User: What is the starting design, and how does it sit on its target?
Target, ATP-binding cassette sub-family F member 3-like from Pollicipes pollicipes: MAARIVRDAFPHMDEDLFQYVEGVLDSGEEFESGDDVYEAIGGIVEQVAGDDSEHVVRLLCDRVMAQLRVSAPDGHQVANGGRKRLEGA
Starting minibinder: PGRKILITVKIYDGDEVLYSFTAEVPEEDVRAVLRQLKRMIKFLRRKGLRAVVTVDEDAPAEEVEEEEASRIIRMLPRIAFRILRRRRRR

In silico complex, binder last:
Amino acid sequence: MAARIVRDAFPHMDEDLFQYVEGVLDSGEEFESGDDVYEAIGGIVEQVAGDDSEHVVRLLCDRVMAQLRVSAPDGHQVANGGRKRLEGA
Amino acid sequence: PGRKILITVKIYDGDEVLYSFTAEVPEEDVRAVLRQLKRMIKFLRRKGLRAVVTVDEDAPAEEVEEEEASRIIRMLPRIAFRILRRRRRR
């Protein structure tokens, strides 16, 4: 679960903020890069990490993106990318 | 620098407006703000609330506080939970 990376990095994060971050990451939105993740949650995470934390938060978002790719709901790693349209088989 | 776009957000529980805010956002930041608002709205919809977002390019700037997109984005989760907590207390 990609949101665990955020929890592990900031274990004292306000629970409301964490639940929001978790909801965003679990929303089914397709993120293409760590920059997309940073755009979505970076400003929120920086509230916990402080204003001088952009570099650290961007690295965190890169780790989140890497986990999202591994944990994608369609889950299959075949060379045939496009097989996702069959849900609930 | 460039045009400023007025974004108004209203959050409803049924017909009651629980929260409303307006922010003046630089045009170059509007996409990022709207993407974050879409995320907030999806989160709030899961909690049973409805949100309306209005984007207005013609709004007079002098009566609206100028806010950085990053500040707006950081405030949205706390606004969302303030709204949820107030609804539960009622």
């Amino acid at each position: 679960m990609a949101a665990r990376i955020v929890r592990d990095a900031f274990p004292h994060m306000d629970e409301d903020l964490f639940q929001y971050v978790e909801g965003v990451l679990d929303s089914g939105e397709e993120f293409e890069s760590g920059d997309d993740v940073y755009e979505a949650i970076g400003g929120i995470v920086e509230q916990v990490a402080g204003d001088d934390s952009e570099h650290v938060v961007r690295l965190l978002c890169d780790r989140v993106m890497a986990q999202l790719r591994v944990s994608a709901p369609d889950g299959h790693q075949v060379a045939n990318g496009g097989r996702k349209r069959l849900e609930g088989a | 620098p460039g045009r400023k776009i007025l974004i108004t957000v209203k959050i409803y529980d049924g017909d009651e407006v629980l929260y409303s805010f307006t922010a003046e956002v630089p045009e170059e930041d509007v996409r990022a703000v709207l993407r974050q608002l879409k995320r907030m709205i999806k989160f709030l919809r899961r909690k049973g609330l409805r949100a309306v977002v209005t984007v207005d390019e013609d709004a007079p700037a002098e009566e609206v506080e100028e806010e950085e997109a990053s500040r707006i984005i950081r405030m949205l989760p706390r606004i969302a939970f303030r709204i949820l907590r107030r609804r539960r207390r009622r």

Advisor: All structures and binding changes here are computational predictions, not observations. Two binder helices lie against an acidic, mostly helical surface. Binder Met40, Phe43, Pro77 and Phe81 gather around target Tyr20, while arginines pair with target Asp14, Asp16, Glu29 and Glu39. Each variant is compared with the template, the best design so far.

User: What does swapping binder phenylalanine 81 to tyrosine do?

Advisor: It is predicted to be tolerated, leaving the template unchanged. This second-helix position trades packing on target Tyr20 for Asp14 and Leu17, keeps Asp16 and hydrogen-bonds to Asp14. Gains and losses may cancel.

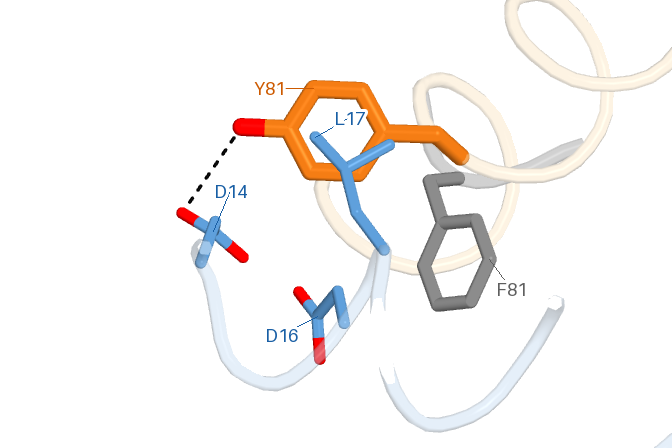
Phenylalanine 81 to tyrosine beside target Asp14, Asp16 and Leu17, with the old side chain gray, the new orange and the target blue. Each close-up shows one of several predicted models, with close polar atoms joined by dashes; the text follows the consensus of the predictions, so the two can differ.

User: And alanine 32 to glutamate with phenylalanine 81 to glutamine?

Advisor: Predicted binding stays about level, so the template stands. Gln81 keeps target Asp16 but loses Tyr20, and first-helix Glu32 gives up alanine's faint touch on target Glu39. An aromatic ring at 81 seems dispensable.

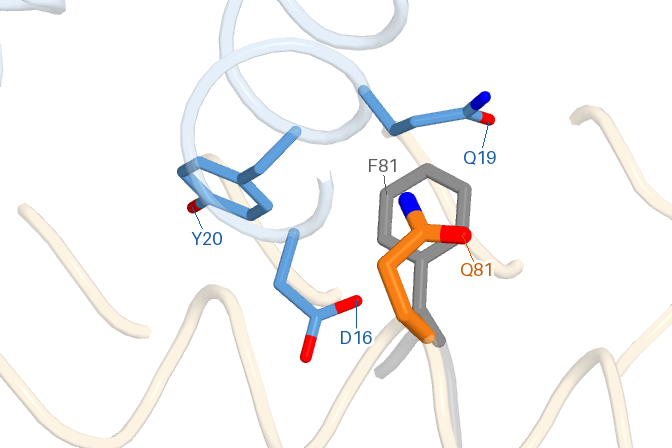
Phenylalanine 81 to glutamine, near target Asp16, Gln19 and Tyr20.

User: Glutamine 36 to lysine, phenylalanine 43 to leucine and phenylalanine 81 to proline?

Advisor: This variant is predicted to bind more weakly and has no reliable pose. Gln36 originally hydrogen-bonds to target Ala40's backbone, and both rings rest on target Tyr20. Proline may also distort the second helix, but the swaps cannot be judged separately.

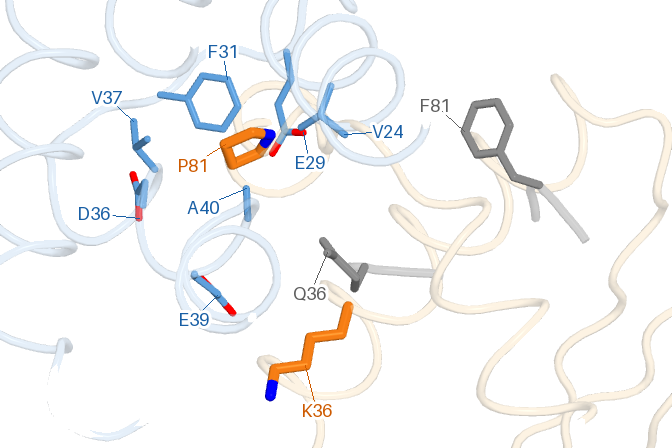
Phenylalanine 81 to proline and glutamine 36 to lysine, with target residues including Val24, Glu39 and Ala40.

User: What about alanine 59 to valine, isoleucine 79 to arginine and arginine 90 to glutamine?

Advisor: Together they are predicted to be advantageous and form the new template. None of these positions, two in loops and 79 in the second helix, steadily touches the target before or after. The pose shifts, and binder Lys47 gains a salt bridge to target Asp16 and a hydrogen bond to Gln19, so the benefit looks indirect.

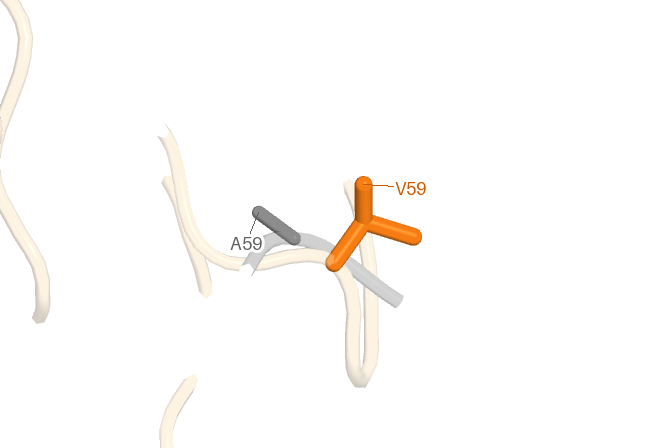
Alanine 59 to valine, with no target residue close enough to draw.

User: Arginine 35 to asparagine plus arginine 74 to asparagine?

Advisor: The pair is predicted to be very damaging, and placement becomes uncertain. In the template, Arg35 pairs with target Glu29 and Arg74 lies against target Gly43. Short, neutral side chains probably lack the reach and charge this acidic surface suits.

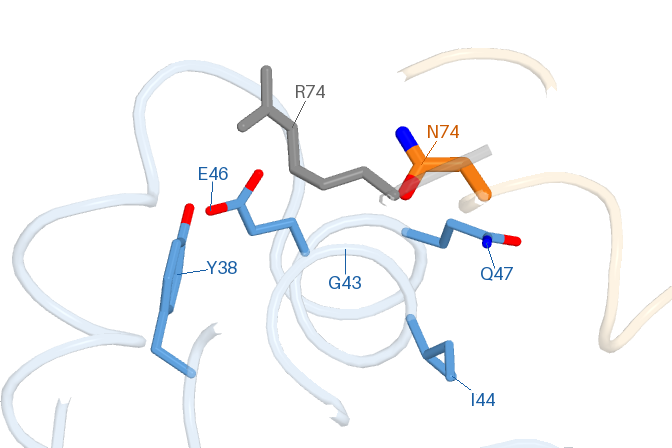
Arginine 74 to asparagine, near target Tyr38, Gly43 and Glu46.

User: Leucine 34 to alanine, arginine 39 to asparagine and lysine 47 to arginine?

Advisor: This first-helix trio is predicted to bind much more weakly, with no dependable pose. Template Arg39 packs on target Val24 and Ala40 and pairs with Glu29, making its loss a plausible cause. However, Lys47 holds target Asp16 and Gln19, and Leu34, without steady target contact, may support the fold.

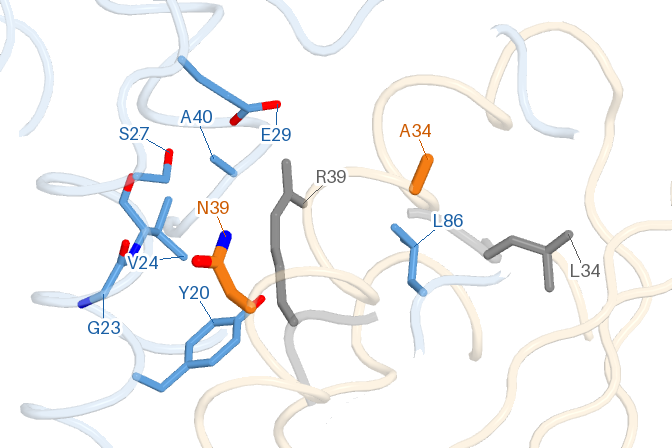
Arginine 39 to asparagine and leucine 34 to alanine, near target Val24, Glu29 and Ala40.

User: How does alanine 32 to arginine fare?

Advisor: It is predicted to bind more tightly and becomes the template. Where alanine only grazes target Glu39, the long, positive arginine forms a salt bridge, and binder Arg35 gains another with target Asp36. Since glutamate passes here in an earlier pair, the bridge looks like a bonus rather than a requirement.

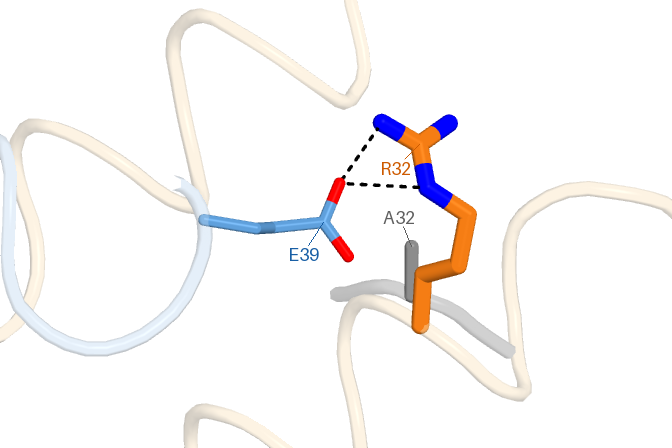
Alanine 32 to arginine, beside target Glu39.

User: And methionine 40 to tyrosine?

Advisor: The swap is predicted to be highly damaging. Tyrosine packs on target Tyr20, which methionine only brushes, but binder Arg35 loses target Asp36 and Glu30's backbone, and binder Arg78 loses its hydrogen bond to target Gly43. The rigid ring may unsettle the surrounding interface.

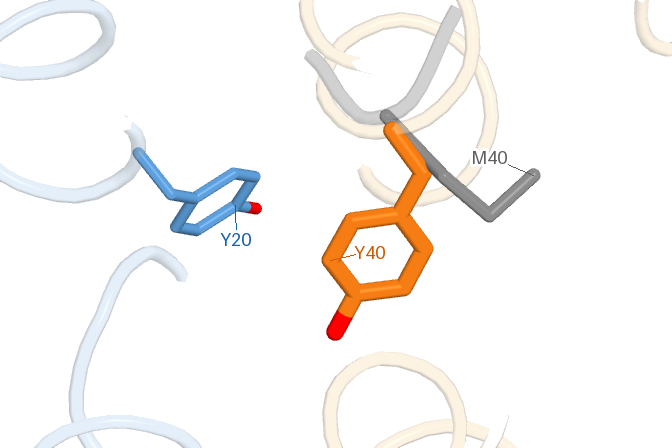
Methionine 40 to tyrosine, beside target Tyr20.

User: Arginine 35 to histidine, phenylalanine 43 to leucine and arginine 88 to methionine?

Advisor: The variant is predicted to bind far more weakly and cannot be placed reliably. It removes the arginines bridging to target Glu29 and Asp36 (from 35) and Asp16 (from 88), plus the ring against Gln19 and Tyr20. Any of these losses could matter.

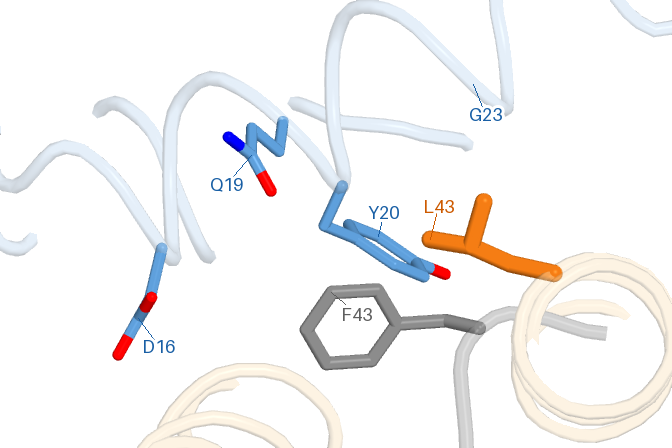
Phenylalanine 43 to leucine, near target Asp16, Gln19 and Tyr20.

User: What about arginine 74 to lysine?

Advisor: It is predicted to be tolerated, without displacing the template. Lysine keeps the salt bridge to target Glu46, hydrogen-bonds to Tyr38 and packs on Tyr38 and Gly43. Either long, positive residue apparently serves.

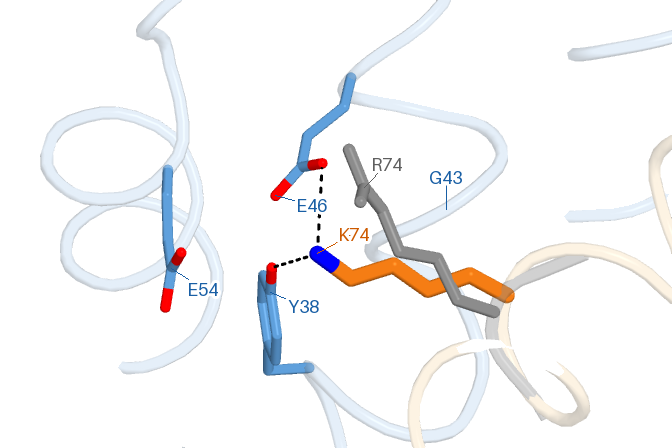
Arginine 74 to lysine, near target Tyr38, Gly43 and Glu46.

User: And lysine 42 to arginine, arginine 74 to lysine and leucine 84 to valine?

Advisor: This combination is predicted to be advantageous and takes over as template. Lys74 repeats those contacts. Positions 42 and 84, previously without steady contact, now graze the target, Arg42 at Gly23 and Ser27, Val84 at Asp16. As Lys74 alone is neutral, the gain probably involves the others, though such light contacts hardly explain it.

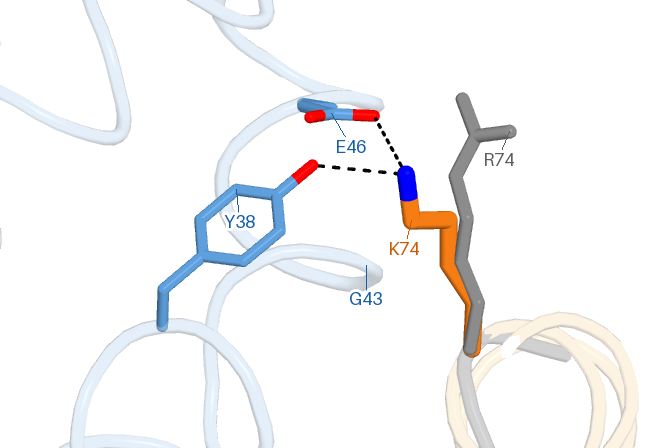
Arginine 74 to lysine, with target Tyr38, Gly43 and Glu46.

User: Leucine 18 to arginine, arginine 46 to glutamine and proline 77 to glycine?

Advisor: These are predicted to be severely damaging. Glycine loses proline's packing on target Tyr20 and Ile44, and Gln46 loses a faint touch on target Gln19 and Gly23. Position 18, on a strand, makes no steady contact either way. The pose shifts and binder Arg35 loses both salt bridges, perhaps because a hydrophobic support is gone.

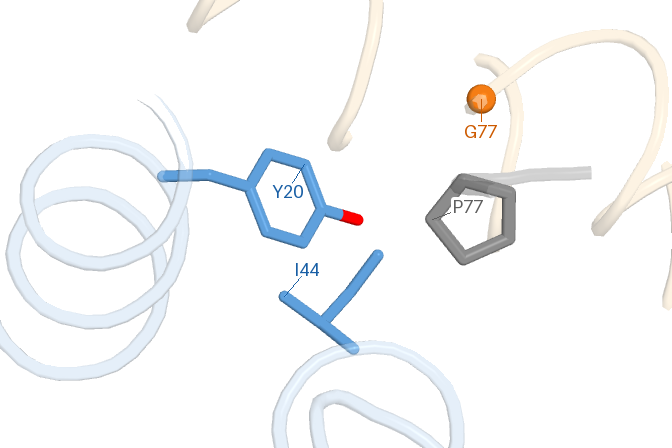
Proline 77 to glycine, near target Tyr20 and Ile44.

User: Arginine 42 to glutamine, arginine 78 to tyrosine and valine 84 to arginine?

Advisor: The result is predicted to bind much more weakly, with no trustworthy pose. Template Arg78 pairs with target Glu46, hydrogen-bonds to Gly43's backbone and packs on Gly43 and Gln47. Tyrosine cannot supply its charge, the likeliest problem, since the other positions only skim the target.

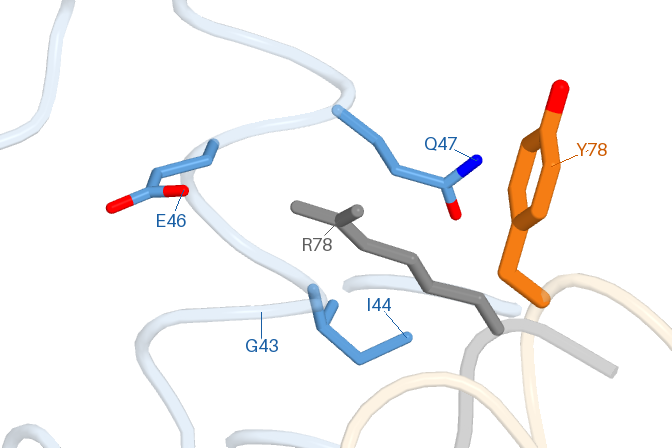
Arginine 78 to tyrosine, near target Gly43, Glu46 and Gln47.

User: Lysine 4 to methionine with phenylalanine 81 to methionine?

Advisor: The pair is predicted to bind more tightly and is carried forward. Met81 keeps target Asp16 and Leu17 and trades Asp14 for Tyr20 and Ile44, while binder Arg85 pairs with Asp14. Flexible methionine may fit this hydrophobic patch better, although a contribution from Met4, on a strand and without steady contact, cannot be excluded.

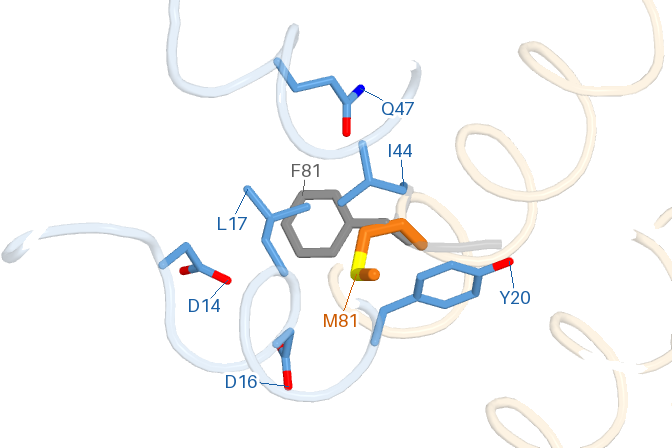
Phenylalanine 81 to methionine, among target Asp16, Leu17, Tyr20 and Ile44.

User: Methionine 40 to tyrosine, isoleucine 73 to threonine and leucine 76 to valine?

Advisor: They are predicted to be strongly damaging. Tyr40 packs on target Tyr20 and Ile44, Thr73 loses isoleucine's contact with target Glu39, and position 76 still has no steady contact. The pose shifts, moving binder Arg35 from target Glu29 and Asp36 to Glu39.

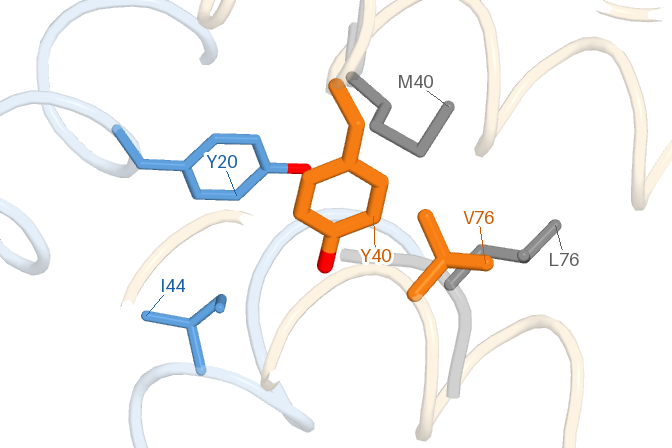
Methionine 40 to tyrosine and leucine 76 to valine, near target Tyr20 and Ile44.

User: And methionine 40 to tyrosine alone, on this template?

Advisor: It too is predicted to bind far more weakly. Like methionine, the ring only brushes target Tyr20, while binder Gln36 and Ile73 lose target Glu39 and binder Lys74 loses Gly43. Again, the harm seems to arise around the swap.

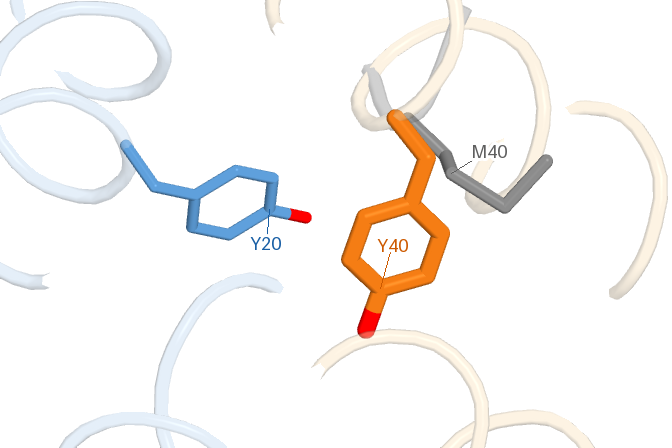
Methionine 40 to tyrosine, next to target Tyr20.

User: Which design comes out best?

Advisor: The template carrying Met4, Arg32, Arg42, Val59, Lys74, Arg79, Met81, Val84 and Gln90 has a confidently modelled interface and is predicted to bind far more tightly than the start.
Its sequence: PGRMILITVKIYDGDEVLYSFTAEVPEEDVRRVLRQLKRMIRFLRRKGLRAVVTVDEDVPAEEVEEEEASRIIKMLPRRAMRIVRRRRRQ

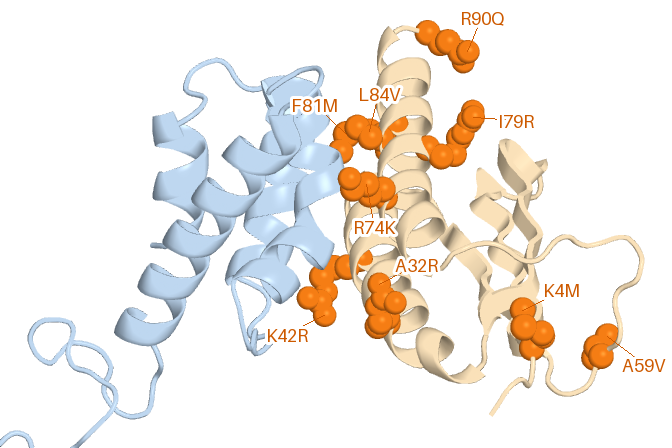
The final complex, target pale blue and binder pale orange, with side chains that differ from the start as orange spheres.

User: So what does this target want from a binder?

Advisor: The predictions favor a hydrophobic center ringed by long, positive side chains. Binder Phe43, Pro77 and Met81 cover target Tyr20, the latter two also reaching Ile44. Around them, binder Arg32 pairs with target Glu39, Arg35 with Glu29 and Asp36, Arg39 with Glu29, Lys74 and Arg78 with Glu46, Arg85 with Asp14, and Lys47 and Arg88 with Asp16. Binder Gln36 adds hydrogen bonds to the target's backbone.

The clearest thing to avoid is tyrosine at binder position 40, even when it adds packing. Neutral replacements for the interface arginines, leucine at 43, glycine at 77 and proline at 81 also look unfavorable, though each appears only alongside other swaps.